A tyrosine on a strand of elongation factor P, a bacterial translation factor, is the landmark of this binding site. Near it lie a methionine, a leucine and a second tyrosine, with acidic residues around them. A 65-residue minibinder lays two helices across this surface.

Target sequence: MPLSFSELKLGSILNIDGQPYQITWQNFQRTAQRKPVLQTKLRNLINGKVIEYSFKFGEKMEEADVIRRSAQFLYFDGGFAYFMDNESYETVSIPQDKISDAKDFLKDGLDCHLILFEGKPVKVELPVKVEYKIVSTAPGVKGDTATGGNKPAKIETGATVQVPLFIKEGETIRVNTQTGEYAERASS

Starting binder: GREEERRRIRKEIAELKKQLPKLIEEAIETKKKQGKLTKSQRKEFLKNVKKLSRKITEAQKKLAQ

A model of the two together, with the target as the first chain:
């Protein structure tokens, strides 16, 4: 299904030369004497390479034929991440190196979506904000927000997230899984 | 010692990794026979999958420390 210039957005997955590319960055440019251009960075979802491409006004692009499946994360084993499709209950494995941006935020039973291209999983989409328990961090001394500094904290997945100084070990925080950044303290 | 405990944990992980596929296979077979799981069956199945997944990941964390 062809997409018009105005339908392209961050996260759009395009079919270019038979391969799925996702827009990971974009910048709309309009010059006084030329038609608008949408500058993008495209990530090949199969091999992970990033290319730069500028879409011209009126250019039509083929949308990649992808399927989004509701799934949940099970565990890591042998360099793979294992998921269960929530509809079929079948198990799907994905090499960890293909999901390096997501693997730090996968916790047991996390609901997510698998993106399949030609029947093969090429990406895991996490919920934008997910809660994680802090398993270790430096003591939160007089912990108001007077400083503005941050400190590293290890969350339950083993990843490190920068958090405000008032965050204590054992607390639950909400993290933006797309940026890897602390978003807020979860409700007590 | 510590190496004996790690060996015990590895055996626990291996056993859990046998149980989880069996549970999933049973649900797939039930779905084939019935067309789909009932609400109660699906709720219980998903609960048990999450429980086993949690046991596996918790045991893996112990092994990694």
């Amino acid at each position: 299904m062809p997409l018009s210039f105005s339908e392209l957005k961050l996260g759009s997955i395009l079919n270019i030369d038979g391969q799925p590319y996702q827009i990971t960055w974009q910048n709309f440019q309009r010059t006084a004497q030329r038609k608008p251009v949408l500058q993008t960075k495209l990530r090949n979802l199969i091999n992970g390479k990033v290319i730069e491409y500028s879409f011209k006004f009126g250019e039509k692009m083929e949308e990649a034929d992808v399927i989004r499946r509701s799934a949940q994360f099970l565990y890591f084993d042998g360099g793979f991440a294992y998921f269960m499709d929530n509809e079929s209950y079948e198990t799907v494995s994905i090499p960890q190196d293909k999901i390096s941006d997501a693997k730090d935020f996968l916790k047991d039973g996390l609901d997510c979506h698998l993106i399949l291209f030609e029947g093969k999983p090429v990406k895991v989409e996490l919920p934008v904000k997910v809660e994680y328990k802090i398993v270790s961090t430096a003591p939160g001394v007089k912990g108001d927000t007077a400083t503005g500094g941050n400190k590293p904290a290890k969350i339950e997945t083993g990843a490190t997230v920068q958090v405000p100084l008032f965050i204590k070990e054992g607390e639950t925080i909400r993290v933006n899984t797309q940026t890897g950044e602390y978003a807020e303290r979860a409700s007590s | 010692g510590r190496e004996e405990e790690r060996r015990r944990i590895r055996k626990e992980i291996a056993e859990l990794k046998k149980q989880l596929p069996k549970l999933i296979e049973e649900a797939i077979e039930t779905k084939k026979k019935q067309g789909k799981l009932t609400k109660s069956q699906r709720k219980e199945f998903l609960k048990n999958v999450k429980k086993l997944s949690r046991k596996i990941t918790e045991a893996q964390k112990k092994l990694a420390q």

Every structure and binding effect described here is computed, and none is measured. Each step makes replacements in the binder and is compared with the reference, the best design up to that point.

## Step 1: positions 60 and 61

Here glutamate in place of Gln60 and histidine in place of Lys61 are examined. Predicted binding is diminished.

Both original residues, on the second helix, hydrogen-bond to the target's backbone, at Phe76 and Glu156 respectively. The variant cannot be placed reliably. Glutamate lacks glutamine's amide donor and histidine is shorter than lysine, so either bond could suffer. The starting design remains the reference.

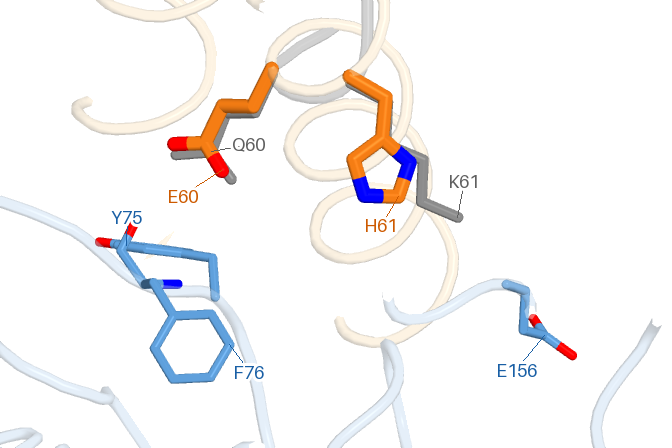
Glutamate 60 and histidine 61 are overlaid on the earlier pose near the target's Tyr75, Phe76 and Glu156, with old side chains gray, new ones orange and target residues blue. Dashes in these pictures mark polar contacts in a single prediction; the text follows the consensus of the predictions, so the two can differ.

## Step 2: positions 53 and 61

As a variant of the reference, the design with threonine in place of Ser53 and arginine in place of Lys61 is a stronger predicted binder.

Thr53 still rests against the target's Leu74 but loses serine's backbone hydrogen bond, and Arg61 only grazes the target's Glu156. The binder's Lys50 and Thr57 also lose contact with the target's Gln72 and Tyr75. Threonine's methyl may suit the leucine, but the contacts do not explain the gain. Both replacements are carried forward.

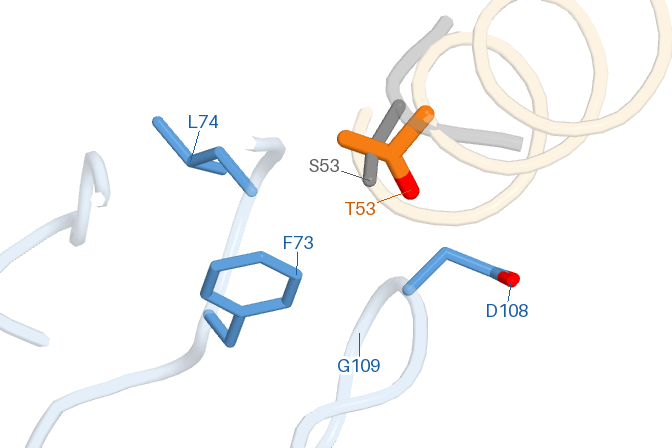
Threonine replaces Ser53 near the target's Phe73, Leu74, Asp108 and Gly109.

## Step 3: positions 31, 37 and 50

I'd call proline in place of Lys31, alanine in place of Leu37 and glutamate in place of Lys50 a heavy loser for predicted binding.

Lys31 and Leu37 flank the target's landmark Tyr89, with Lys31 also bonding to its Glu87 backbone, while Lys50 meets its Gly109. No dependable pose emerges. Proline may disrupt the first helix, alanine offers less surface, and glutamate brings negative charge toward the target's Asp111. All three are dropped.

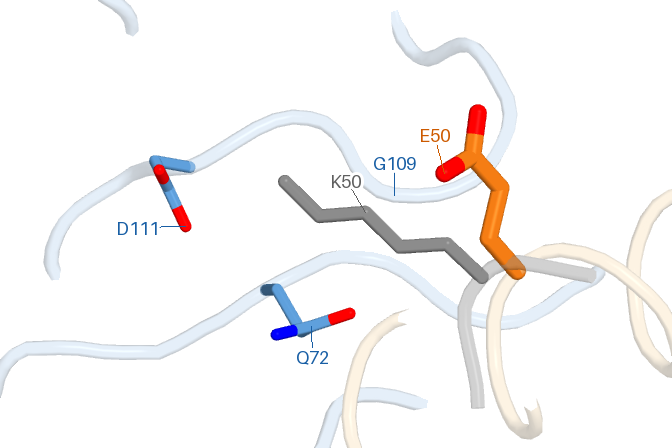
Glutamate replaces Lys50 near the target's Gln72, Gly109 and Asp111.

## Step 4: positions 54 and 61

This step tests isoleucine in place of Arg54 and proline in place of Arg61. Computed binding is greatly diminished.

Arg54 forms a salt bridge with the target's Asp108, which isoleucine cannot do. Proline may distort the helix where Arg61 brushes the target's Glu156. Either could explain why the variant's pose is uncertain, and the reference stands.

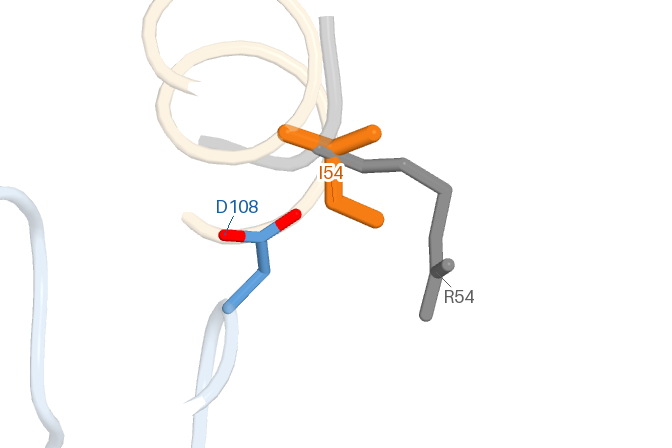
Isoleucine replaces Arg54 beside the target's Asp108.

## Step 5: position 37

With lysine in place of Leu37, the variant is a weaker predicted binder.

From the loop between the helices, leucine leans on the target's Tyr89. Lysine makes no lasting contact, and although the binder's Lys50 regains the target's Gln72, that does not compensate. A flexible, charged chain probably prefers water to the ring. Leucine stays.

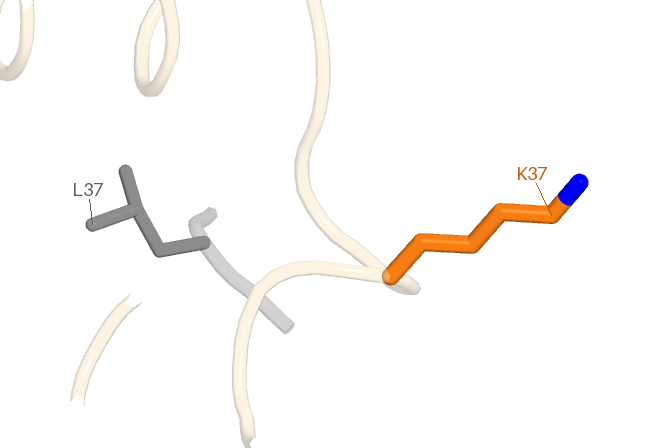
Lysine replaces Leu37, with the old binder overlaid on the new pose and no target residue close enough to draw.

## Step 6: position 20

I'd call glutamine in place of Leu20 a major loser for modelled binding.

Leu20, on the first helix, nestles against the target's Leu74 and Tyr75. With glutamine, no convincing complex forms. Burying a polar amide against this hydrophobic pair is probably costly, and leucine is retained.

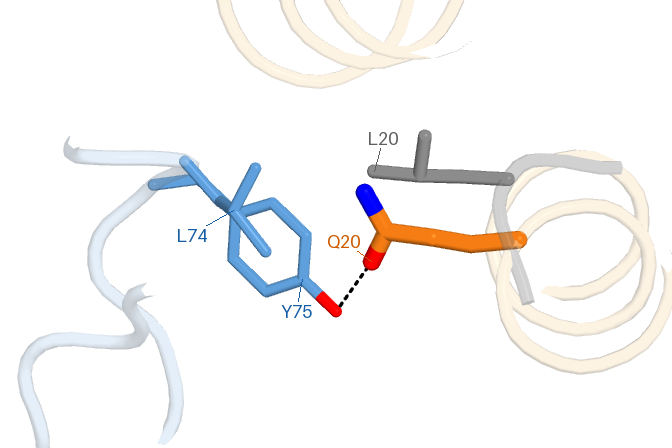
Glutamine replaces Leu20 beside the target's Leu74 and Tyr75.

## Step 7: position 17

Here isoleucine in place of Lys17 is examined. Predicted binding is enhanced.

Lysine lies against the target's Tyr75 and Asp77, forming a salt bridge with the latter. Isoleucine gives up the bridge but touches both residues, and the binder's Arg61 settles against the target's Glu156. Hydrophobic cover for the ring seems worth more than this charge pair. The variant becomes the reference.

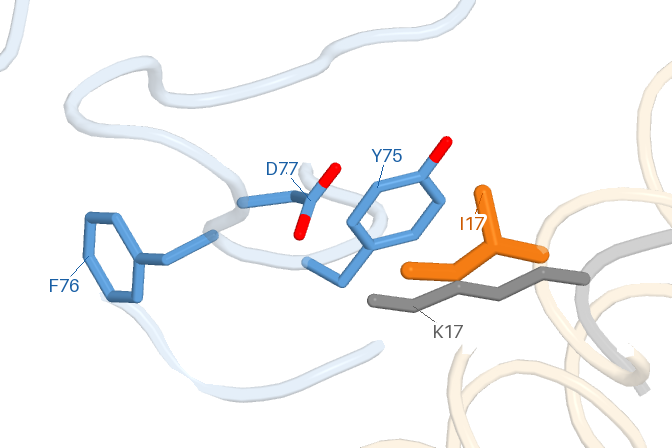
Isoleucine replaces Lys17 near the target's Tyr75, Phe76 and Asp77.

## Step 8: positions 31, 53 and 54

The variant with arginine in place of Lys31, valine in place of Thr53 and glutamate in place of Arg54 is a much weaker predicted binder.

Arg31 keeps the target's Tyr89 and adds Ser88, while Val53 keeps its Leu74 and adds Asp108. However, Glu54 puts a negative charge near that same aspartate, which arginine had lightly touched, and the binder's Arg61 no longer rests against the target's Glu156. Repulsion is a plausible cause, though it is not tested alone. The reference is unchanged.

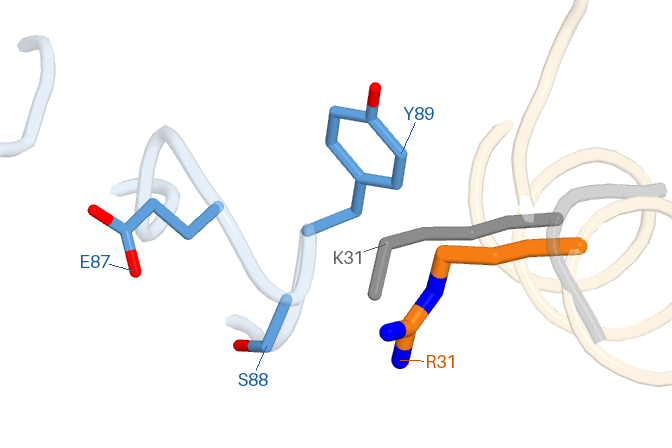
Arginine replaces Lys31 near the target's Glu87, Ser88 and Tyr89.

## Step 9: positions 24, 45 and 61

I'd call leucine in place of Ile24, asparagine in place of Phe45 and glutamate in place of Arg61 a big loser for computed binding.

Ile24 and Phe45, one from each helix, both press against the target's Met84 and Tyr89, and Arg61 hydrogen-bonds to its Glu156 backbone. The variant finds no trustworthy pose. Reshaped packing, a missing aromatic ring and an acid facing an acid could each contribute. None is kept.

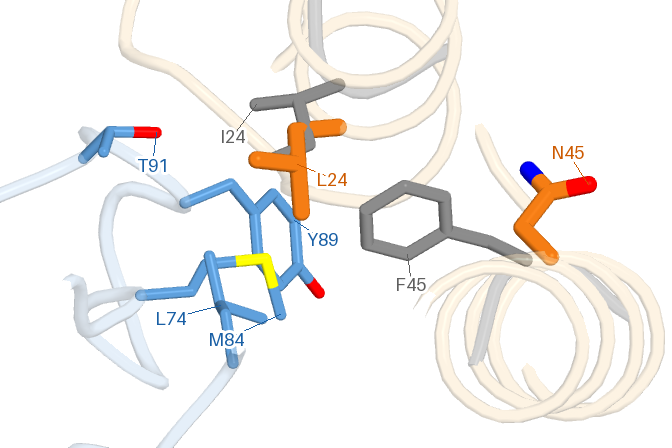
Leucine 24 and asparagine 45 are overlaid on the earlier pose near the target's Leu74, Met84, Tyr89 and Thr91.

## Step 10: positions 45 and 61

Histidine in place of Phe45 and isoleucine in place of Arg61 are examined together. Predicted binding is sharply diminished.

The smaller, more polar histidine holds the target's Tyr89 but loses Met84, and Ile61 abandons its Glu156. The binder's Ala27, Val49 and Lys50 gain contact with the target's Tyr89, Met84 and Gln72 respectively, but apparently cannot cover these losses. The reference holds.

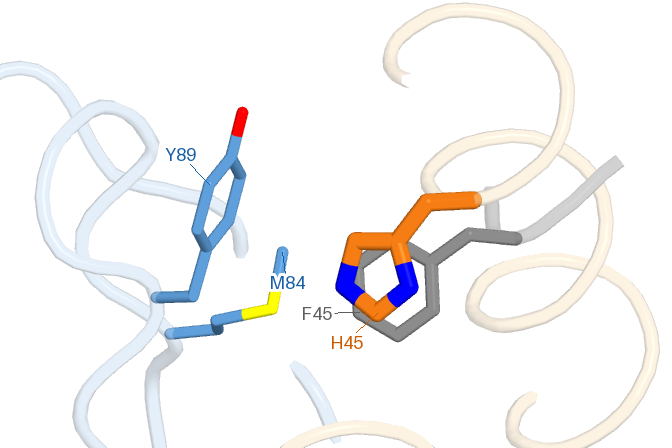
Histidine replaces Phe45 near the target's Met84 and Tyr89.

## Step 11: positions 17, 31 and 37

With tryptophan in place of Ile17, histidine in place of Lys31 and tryptophan in place of Leu37, the design is a far weaker predicted binder.

Ile17 covers the target's Tyr75 and Asp77, and the other two residues border its Tyr89. The variant's placement is unreliable, perhaps because rigid rings crowd spaces that fit aliphatic chains. All three are discarded.

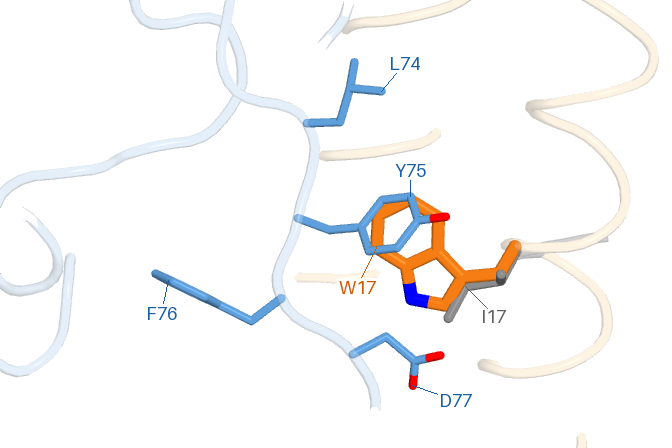
Tryptophan in place of Ile17 is overlaid on the earlier pose near the target's Leu74, Tyr75, Phe76 and Asp77.

## Step 12: position 27

I'd call serine in place of Ala27 a severe loser for predicted binding.

Alanine only skims the target's Tyr89, yet serine leaves the complex without a credible pose. So light a contact hardly explains this. A hydroxyl may be unwelcome in hydrophobic surroundings, or serine may destabilize the first helix. Alanine remains.

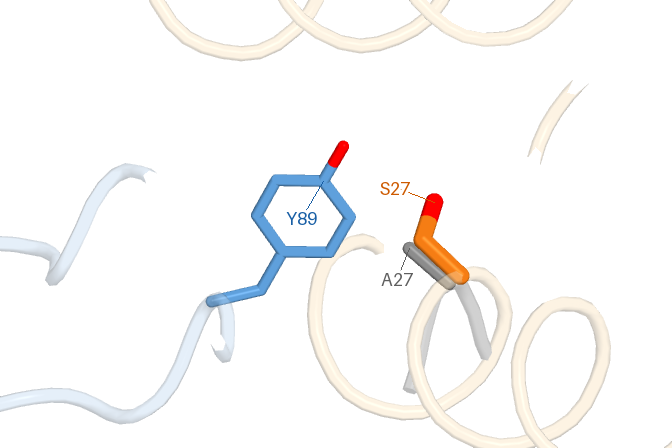
Serine replaces Ala27 beside the target's Tyr89.

## Step 13: positions 23, 42 and 56

Here valine in place of Leu23, lysine in place of Arg42 and leucine in place of Ile56 are examined. Computed binding is enhanced.

Position 23 stays off the interface. Lys42 loses arginine's hydrogen bonds to the target's Asn86 backbone and Tyr89, merely brushing the latter. Leu56 meets the target's Tyr75, as isoleucine does. The contacts offer no clear reason for the gain, and all three enter the reference together.

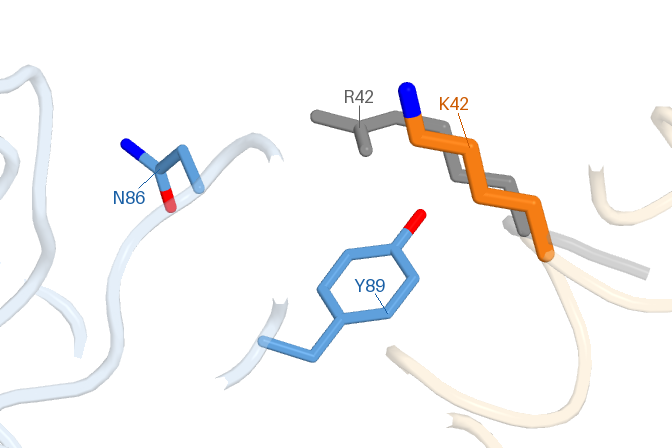
Lysine replaces Arg42 near the target's Asn86 and Tyr89.

## Step 14: positions 33 and 56

The variant with arginine in place of Lys33 and isoleucine in place of Leu56 is a much weaker predicted binder.

Neither residue at 33 engages the target, and both at 56 touch its Tyr75. Leucine's shape or greater helix propensity may matter, but the contacts leave the drop unexplained and Arg33 cannot be ruled out. The reference stays.

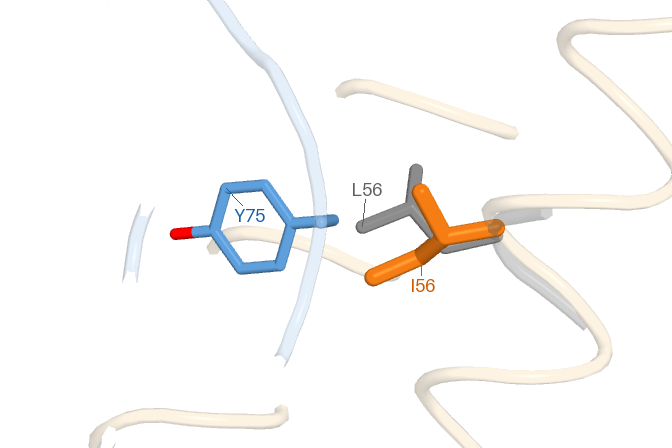
Isoleucine replaces Leu56 beside the target's Tyr75.

## Step 15: positions 24 and 45

I'd call tryptophan in place of Ile24 and tyrosine in place of Phe45 a heavy loser for modelled binding.

The original pair shares the target's Met84 and Tyr89. With both enlarged, no reliable pose is found, suggesting too little room for the indole, the hydroxyl or both. Neither is adopted.

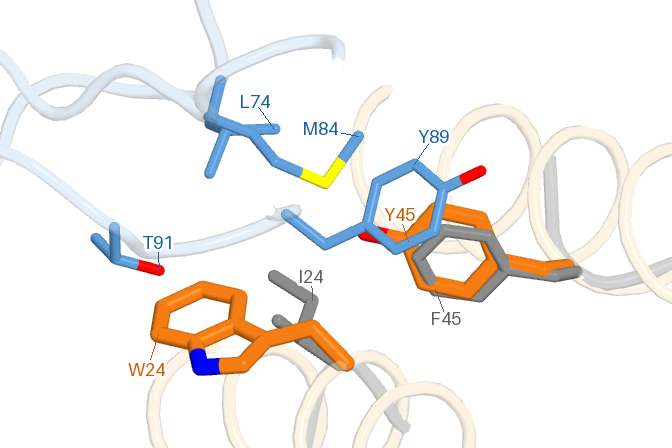
Tryptophan 24 and tyrosine 45 are overlaid on the earlier pose near the target's Leu74, Met84, Tyr89 and Thr91.

## What the target wants

The best design comes from step 13 and carries Ile17, Val23, Lys42, Thr53, Leu56 and Arg61. It has a confidently modelled interface and is predicted to bind far better than the start.

Final binder: GREEERRRIRKEIAELIKQLPKVIEEAIETKKKQGKLTKSQKKEFLKNVKKLTRKLTEAQRKLAQ

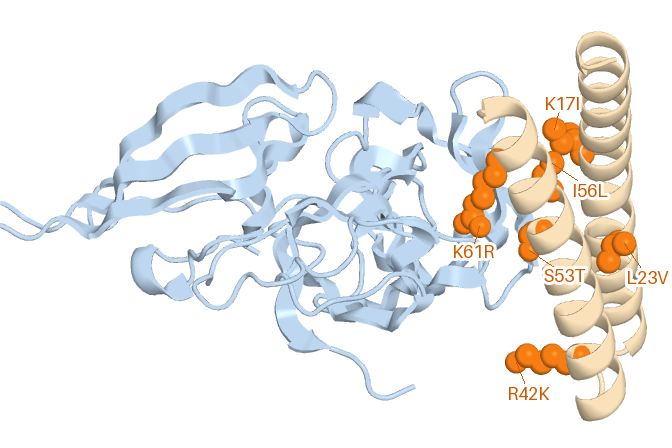
The final complex shows the target in pale blue, the binder in pale orange and side chains that differ from the start as orange spheres.

The predictions favor close-fitting, largely hydrophobic cover for two patches. Around the target's Met84 and Tyr89, the binder uses Ile24 and Phe45, with Ile28, Lys31 and Leu37 bordering the tyrosine and a small, nonpolar Ala27 nearby. Over the target's Leu74 and Tyr75, it uses aliphatic Ile17, Leu20 and Leu56, plus Thr53.

At the rim, the favored design offers hydrogen-bond donors and positive charge. Its Arg54 pairs with the target's Asp108, while its Lys31, Gln60 and Arg61 bond to the target's backbone at Glu87, Phe76 and Glu156. Not every salt bridge earns its place, as position 17 shows.

Single replacements argue most directly against glutamine at 20, serine at 27 and lysine at 37. Combined replacements suggest, less firmly, avoiding acids near the target's acidic rim, prolines in the helices, polar substitutes for Phe45 and bulkier rings in either patch.